# Mutating a minibinder against a bacterial tRNA methyltransferase

The target is a bacterial tRNA methyltransferase, or possibly one domain of it.

Target sequence: MLSINLLGVKCPFNYVKTKLKLETMERGHRLEVLLDDGEPIKNVPRSIQNDGHKLVSQDKINDHYKIIIEKV

Starting binder: GSGPLSEFQLLFLRHARRLLAERFDAPDMRRAIALPAEVAIDEILRVMERASPRMQRRYGAALMEALRLADIEQQ

Here is the predicted structure of the unmutated complex.
Amino acid sequence: MLSINLLGVKCPFNYVKTKLKLETMERGHRLEVLLDDGEPIKNVPRSIQNDGHKLVSQDKINDHYKIIIEKV
Amino acid sequence: GSGPLSEFQLLFLRHARRLLAERFDAPDMRRAIALPAEVAIDEILRVMERASPRMQRRYGAALMEALRLADIEQQ
């Protein structure tokens, strides 16, 4: 499973990086993304779902989040 | 990554290069957009990450527009 660390990365760069990474992947494969609380965890999952990808899980870990996105 | 670019990434890069060149006159960004396609996106993002918060917002707006245009063309 591919992973990207976007802690400290602000909107919209976190979304841009996530979207571009998903474009390198095959359908059904999964991407782990680490995101800060606040705007990142609010906006990135919403934007990725609007693009048609699946949010498999969202977990709070300490002061940040881990999400799993499945490329659709 | 260093693998071949997807069709979407090529469309995005075409628009990103144009918009960044039209709107900004920053030497580091001009060098980044001039790199070969397989490394240009990574360097554009690196330049943006090092920029001031104000410039990050302006670069971000250009890249969001490039994403939108790439989405339209891919349909």

Every structure and binding effect described here is computed, and none has been measured.

## Round 1: Phe8→Glu

According to the prediction, Phe8→Glu makes the binder far worse at holding the target than the starting design, our first reference. Phe8, in binder helix 1, rests against target Lys19 and Glu23. The mutant has no reliable pose to inspect, but glutamate plausibly gives up nonpolar contact while bringing a negative charge near Glu23. The reference stays.

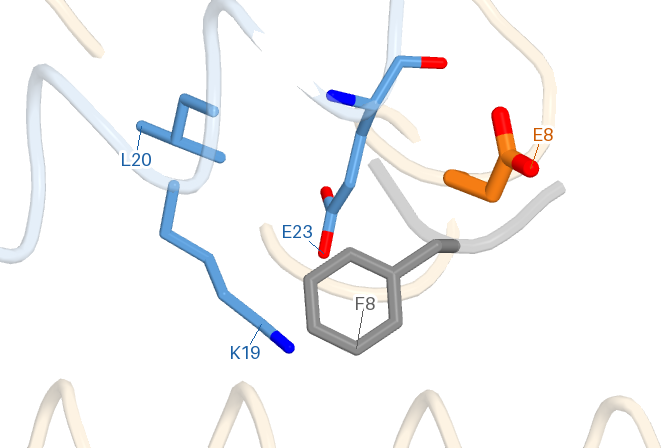
Phe8→Glu near target Lys19, Leu20 and Glu23, with the old side chain gray, the new one orange and target residues blue. Throughout, dashed lines are the polar contacts of just the one model drawn; a bond that most other predictions lack is treated as absent in the text.

## Round 2: Ser6→Asn and Leu63→Tyr

The variant with Ser6→Asn and Leu63→Tyr is predicted to bind worse. Both positions gain contact: Asn6 hydrogen-bonds to the backbone of target Glu23, and Tyr63 settles against target Val16. However, binder Gln9 loses its hydrogen bond to the backbone of target Leu20, and binder Asp71 approaches the like-charged Glu23. These costs may outweigh the gains, and neither mutation is kept.

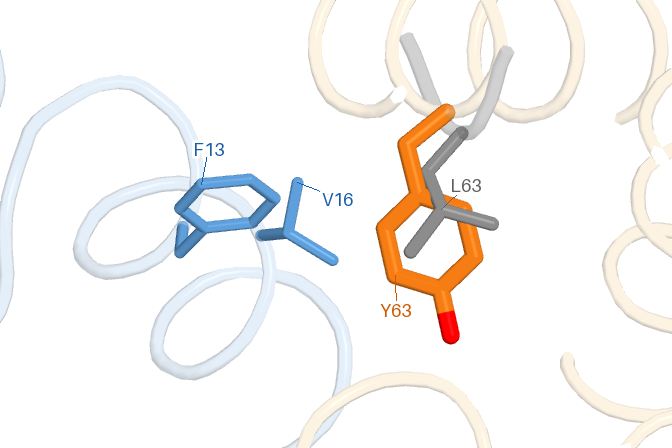
Leu63→Tyr beside target Phe13 and Val16.

## Round 3: Phe8→Val

Phe8→Val is expected to lower affinity sharply. Valine still meets target Glu23 but no longer reaches Lys19, and binder Gln9 again loses its hydrogen bond. Together with round 1, this suggests that position 8 needs size as well as nonpolar character. Phe8 stays.

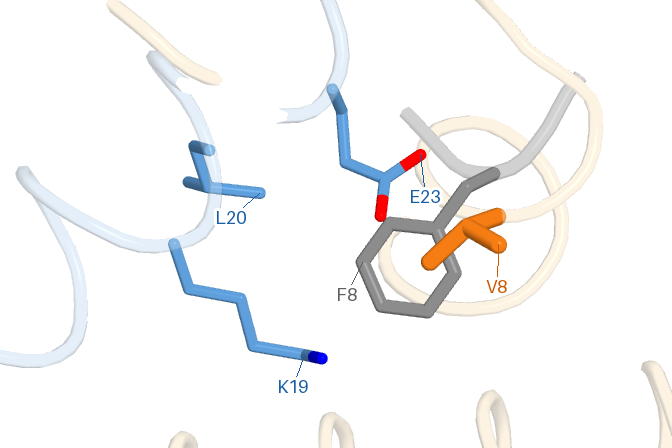
Phe8→Val with target Lys19, Leu20 and Glu23.

## Round 4: Leu67→Tyr

In the prediction, Leu67→Tyr greatly weakens the binder's hold. Leu67, in binder helix 4, nestles among target Tyr15, Val16 and Lys19. The mutant cannot be placed with confidence, so it is only an inference that this space is too tight for a hydroxyl-bearing ring. Leucine is retained.

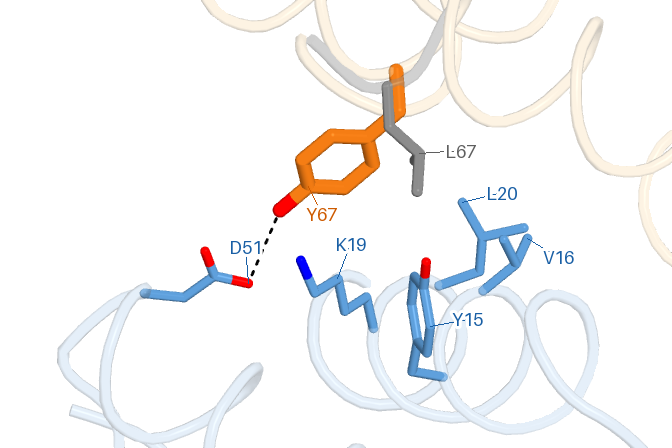
Leu67→Tyr among target Tyr15, Val16, Lys19, Leu20 and Asp51.

## Round 5: Ser6→Arg and Gln9→Trp

The variant with Ser6→Arg and Gln9→Trp is modelled to bind far worse and is dropped. In the reference, loop residue Ser6 grazes target Glu23, while Gln9 hydrogen-bonds to the backbone of target Leu20. Bulky replacements could crowd this edge and break that bond, but no dependable pose shows what happens.

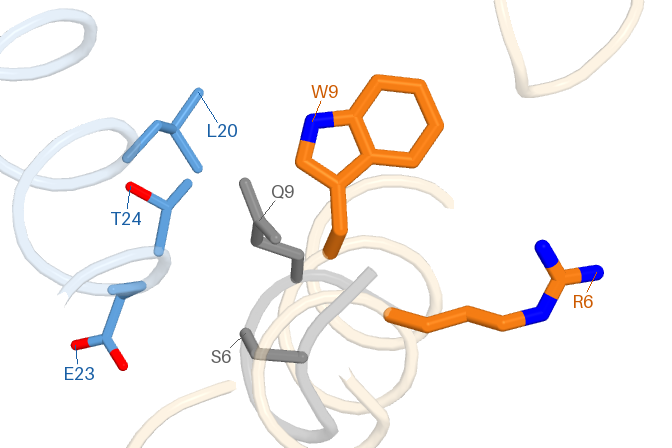
Gln9→Trp and Ser6→Arg near target Leu20, Glu23 and Thr24.

## Round 6: Gly60→Glu and Met64→Gln

Gly60→Glu and Met64→Gln together are expected to cut affinity severely. In binder helix 4, Gly60 skims target Pro12 and Phe13, and Met64 lies against Pro12 and Tyr15. The mutant's placement is uncertain, though polar groups would probably pay to shed water against this largely nonpolar patch. The reference is unchanged.

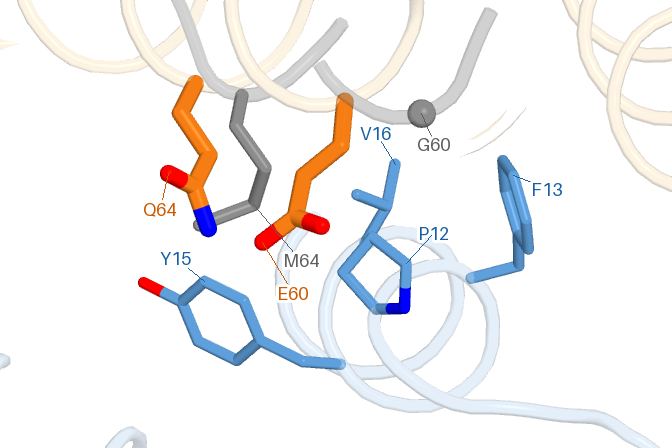
Met64→Gln and Gly60→Glu with target Pro12, Phe13, Tyr15 and Val16.

## Round 7: Leu45→Val

According to the prediction, Leu45→Val makes the binder worse at holding the target. Either side chain, projecting from binder helix 3, contacts target Lys17, but the mutant lacks the bond from binder Gln9 to target Leu20. The shorter valine may alter how the binder sits. Leu45 remains.

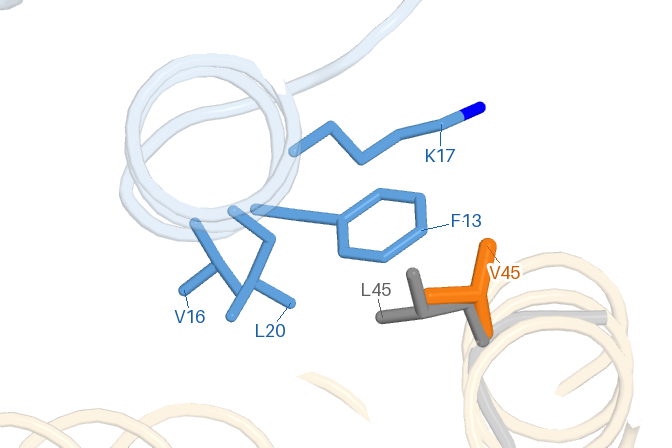
Leu45→Val near target Phe13, Val16, Lys17 and Leu20.

## Round 8: Gln74→Arg

The Gln74→Arg variant is predicted to bind far better. Gln74, in binder helix 4, only brushes target Glu23, whereas the longer, positively charged arginine forms a salt bridge with it. Arg74 also comes near target Lys19, but the attraction apparently outweighs that repulsion. This variant becomes the reference.

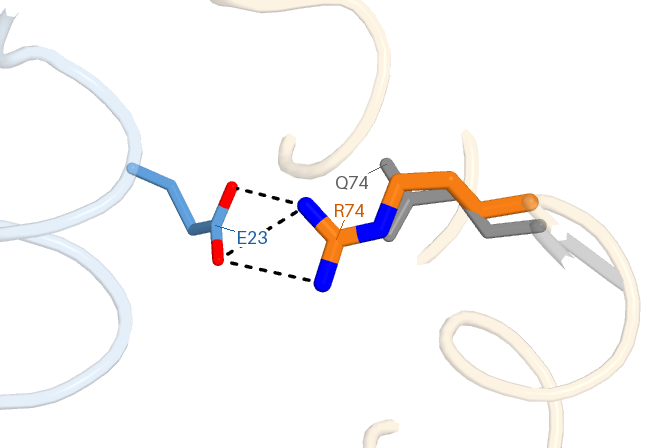
Gln74→Arg beside target Glu23.

## Round 9: Phe8→Gly and Gln56→Trp

Phe8→Gly with Gln56→Trp is expected to lower affinity greatly. In binder helix 4, Gln56 hardly reaches target Lys10, while tryptophan lies against Lys10 and Phe13. Glycine, however, gives up nearly all of Phe8's contact with target Lys19, Leu20 and Glu23, and contacts shift elsewhere. Earlier rounds make the missing ring the likelier cause. Both mutations are discarded.

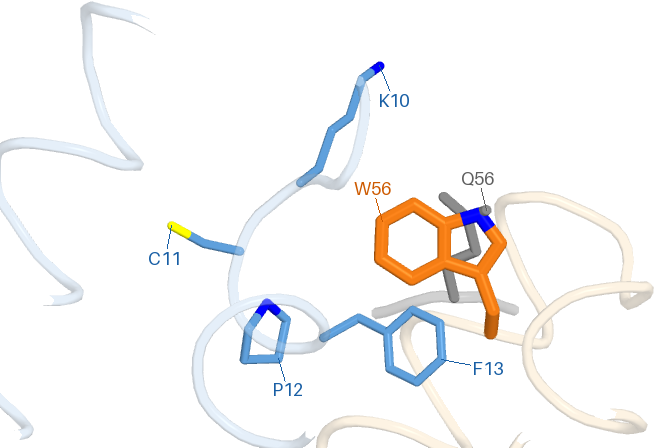
Gln56→Trp with target Lys10, Cys11, Pro12 and Phe13.

## Round 10: Glu49→Lys and Asp71→Met

In the prediction, Glu49→Lys and Asp71→Met leave the binder with a much weaker hold. Met71 still touches target Lys19 but cannot reproduce Asp71's salt bridge to it. Lys49 loses Glu49's faint contact with target Lys17. Removing acids that face lysines probably costs attraction, although the two effects cannot be separated. The reference stands.

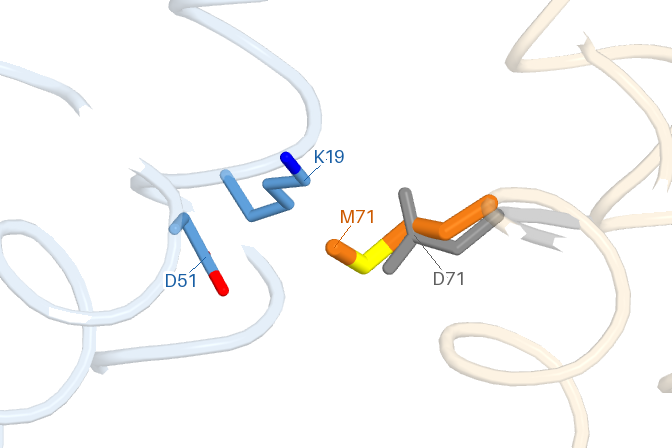
Asp71→Met near target Lys19 and Asp51.

## Round 11: Glu73→Asp

The Glu73→Asp variant is computed to bind about as well as the reference. Although it neighbors binder Arg74, position 73 makes no lasting target contact with either acid, a reminder that adjacent helix residues point in different directions. Glu73 stays.

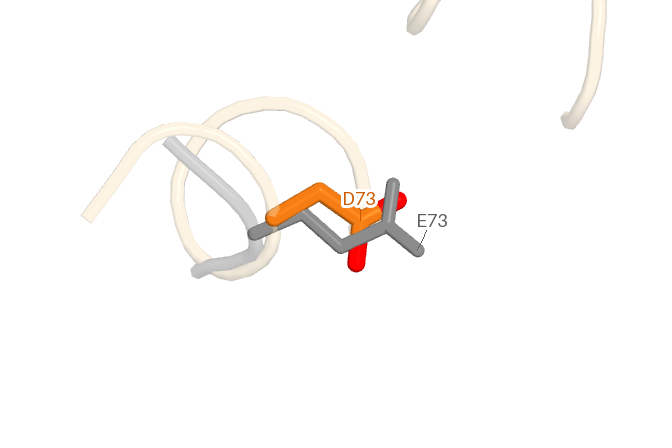
Glu73→Asp, with no target residue close enough to draw.

## Round 12: Gln9→Phe

Gln9→Phe is expected to lower affinity and is not adopted. Glutamine's amide hydrogen-bonds to the backbone of target Leu20. Phenylalanine's side chain cannot, and it only grazes that residue, so the ring seems to offer little in exchange.

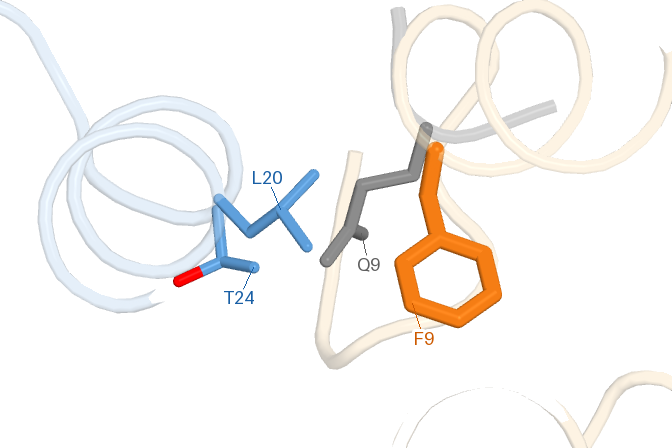
Gln9→Phe beside target Leu20 and Thr24.

## Round 13: Asp71→Glu

According to the prediction, Asp71→Glu makes the binder no better or worse at holding the target. Glutamate keeps the salt bridge to target Lys19 and avoids the like charge of target Asp51, with no evident benefit. Charge may matter more than length here, which also fits round 10. Asp71 remains.

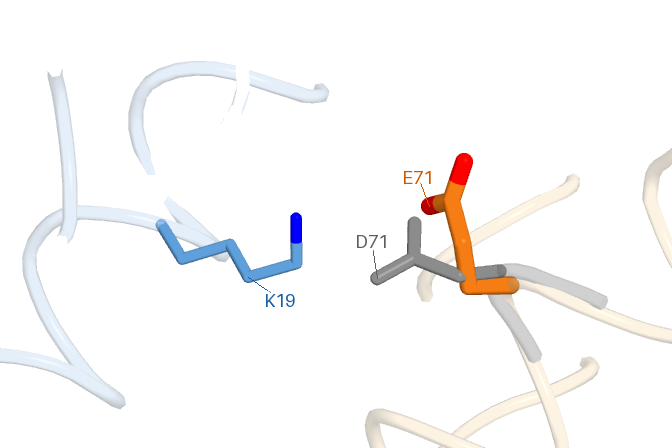
Asp71→Glu with target Lys19.

## Round 14: Met48→Phe

The Met48→Phe variant is predicted to bind worse. Position 48, in binder helix 3, still meets target Phe13. Elsewhere, target Leu20 trades contact with binder Phe8 for binder Leu67, and binder Leu45 leaves target Lys17. The rigid ring may push the surfaces out of register. The mutation is dropped.

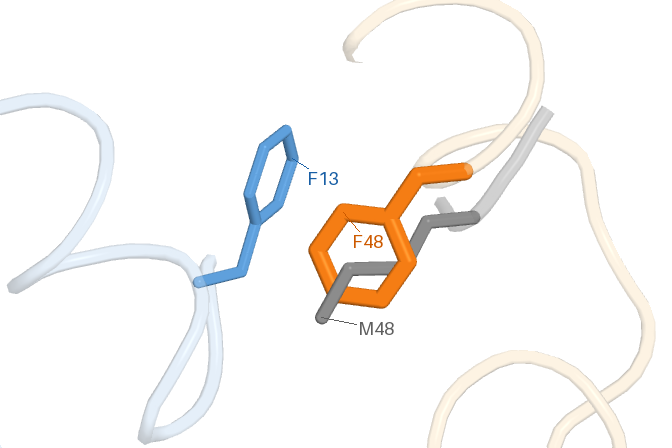
Met48→Phe beside target Phe13.

## Round 15: Asp42→Glu

Asp42→Glu is expected to leave affinity intact. Neither acid at this position in binder helix 3 engages the target consistently, and the charge is preserved, which probably explains the neutral result. The reference keeps Asp42.

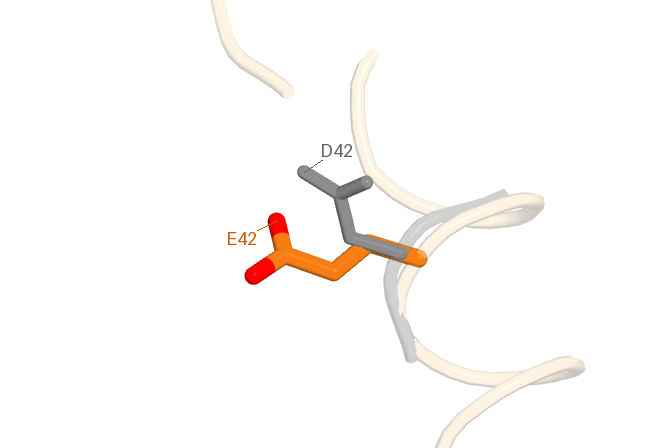
Asp42→Glu, with no target residue within drawing range.

## Round 16: Phe12→Ile and Gln56→Leu

In the prediction, Phe12→Ile with Gln56→Leu makes the binder far worse at holding the target. Phe12, in binder helix 1, covers target Leu20, while Gln56 only skims target Lys10. Losing the ring is a plausible cause, but paired mutations and an unreliable pose leave that open. Neither is kept.

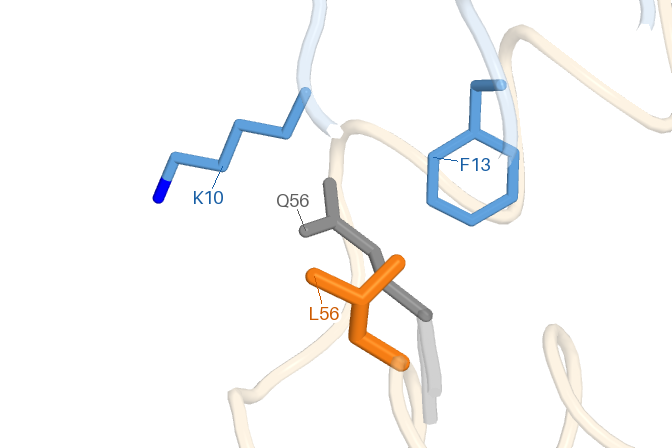
Gln56→Leu near target Lys10 and Phe13.

## Round 17: Ser6→Thr and Met48→Gln

The variant with Ser6→Thr and Met48→Gln is modelled to bind far worse. Threonine brushes target Glu23 much as serine does. Gln48 loses most of methionine's contact with target Phe13, and binder Phe8 parts from target Leu20. A polar amide probably suits Phe13 poorly, though it is not tested alone. The reference holds.

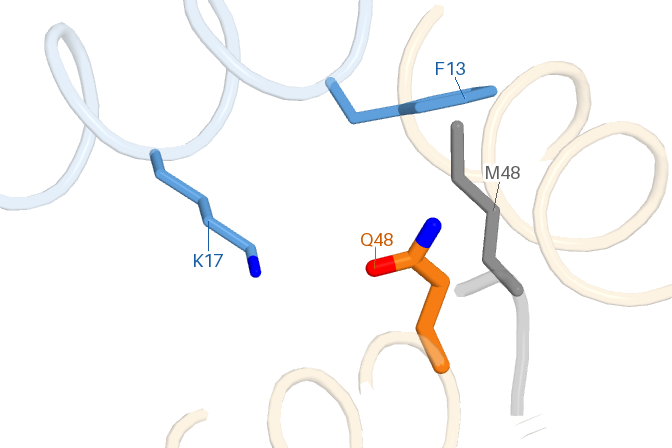
Met48→Gln with target Phe13 and Lys17.

## Round 18: Met48→Ala and Ala51→Arg

Met48→Ala and Ala51→Arg together are expected to raise affinity greatly. Ala48 still contacts target Phe13, and binder Leu63 now joins it, perhaps because the smaller side chain lets the ring settle closer. Binder loop position 51 makes no persistent target contact before or after, but could act indirectly, so the credit belongs to the pair. Both enter the reference.

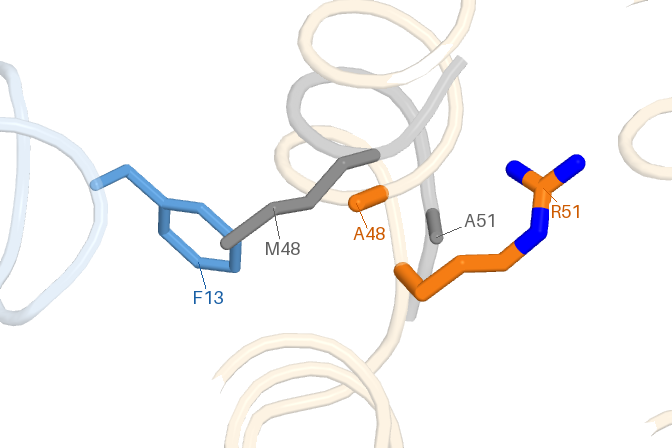
Met48→Ala and Ala51→Arg with target Phe13.

## Round 19: Leu63→Met

According to the prediction, Leu63→Met leaves the binder's hold about the same. Both side chains reach from binder helix 4 to target Phe13, suggesting that similarly sized nonpolar residues serve equally well here. Leu63 stays.

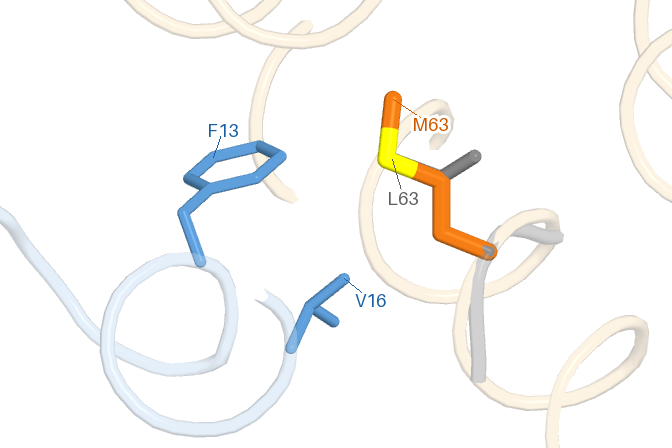
Leu63→Met near target Phe13 and Val16.

## The final design

The best design carries Met48→Ala, Ala51→Arg and Gln74→Arg. Its interface is confidently modelled, and it is predicted to bind far better than the start.

Final binder: GSGPLSEFQLLFLRHARRLLAERFDAPDMRRAIALPAEVAIDEILRVAERRSPRMQRRYGAALMEALRLADIERQ

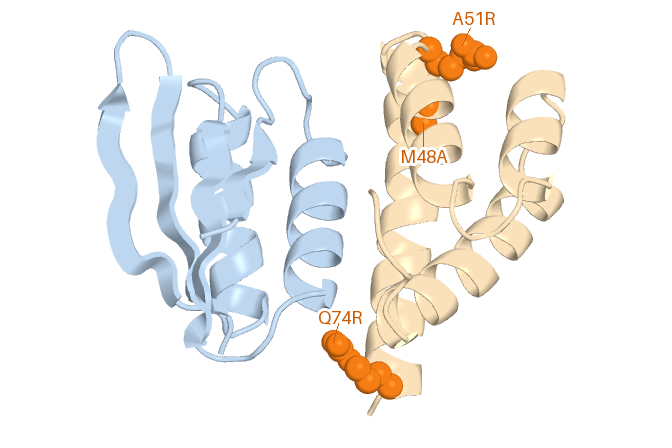
The final complex, with the target pale blue, the binder pale orange and side chains that differ from the start as orange spheres.

## What this target wants from a binder

The predictions favor nonpolar contact along the target from Pro12 to Leu20. Binder Phe8 spans target Lys19, Leu20 and Glu23, with binder Phe12 also covering Leu20. Binder Met64 meets target Pro12 and Tyr15, binder Leu67 fits among Tyr15, Val16 and Lys19, and binder Leu45 leans on Lys17. Around target Phe13, the favored arrangement is a small alanine at binder position 48, tested only alongside Arg51, with leucine or methionine at 63.

They also favor complementary charges: arginine at binder position 74 for target Glu23, either acid at 71 for target Lys19, and, less certainly, glutamate at 49 for target Lys17. Glutamine is preferred to phenylalanine at binder position 9, although its hydrogen bond is not among the final contacts.

The predictions argue against shrinking binder Phe8 or Leu45 and against placing Phe at 48 or Tyr at 67. On the weaker evidence of paired mutations, they also discourage polar side chains at 48, 60 and 64, where the binder faces the target's nonpolar rings.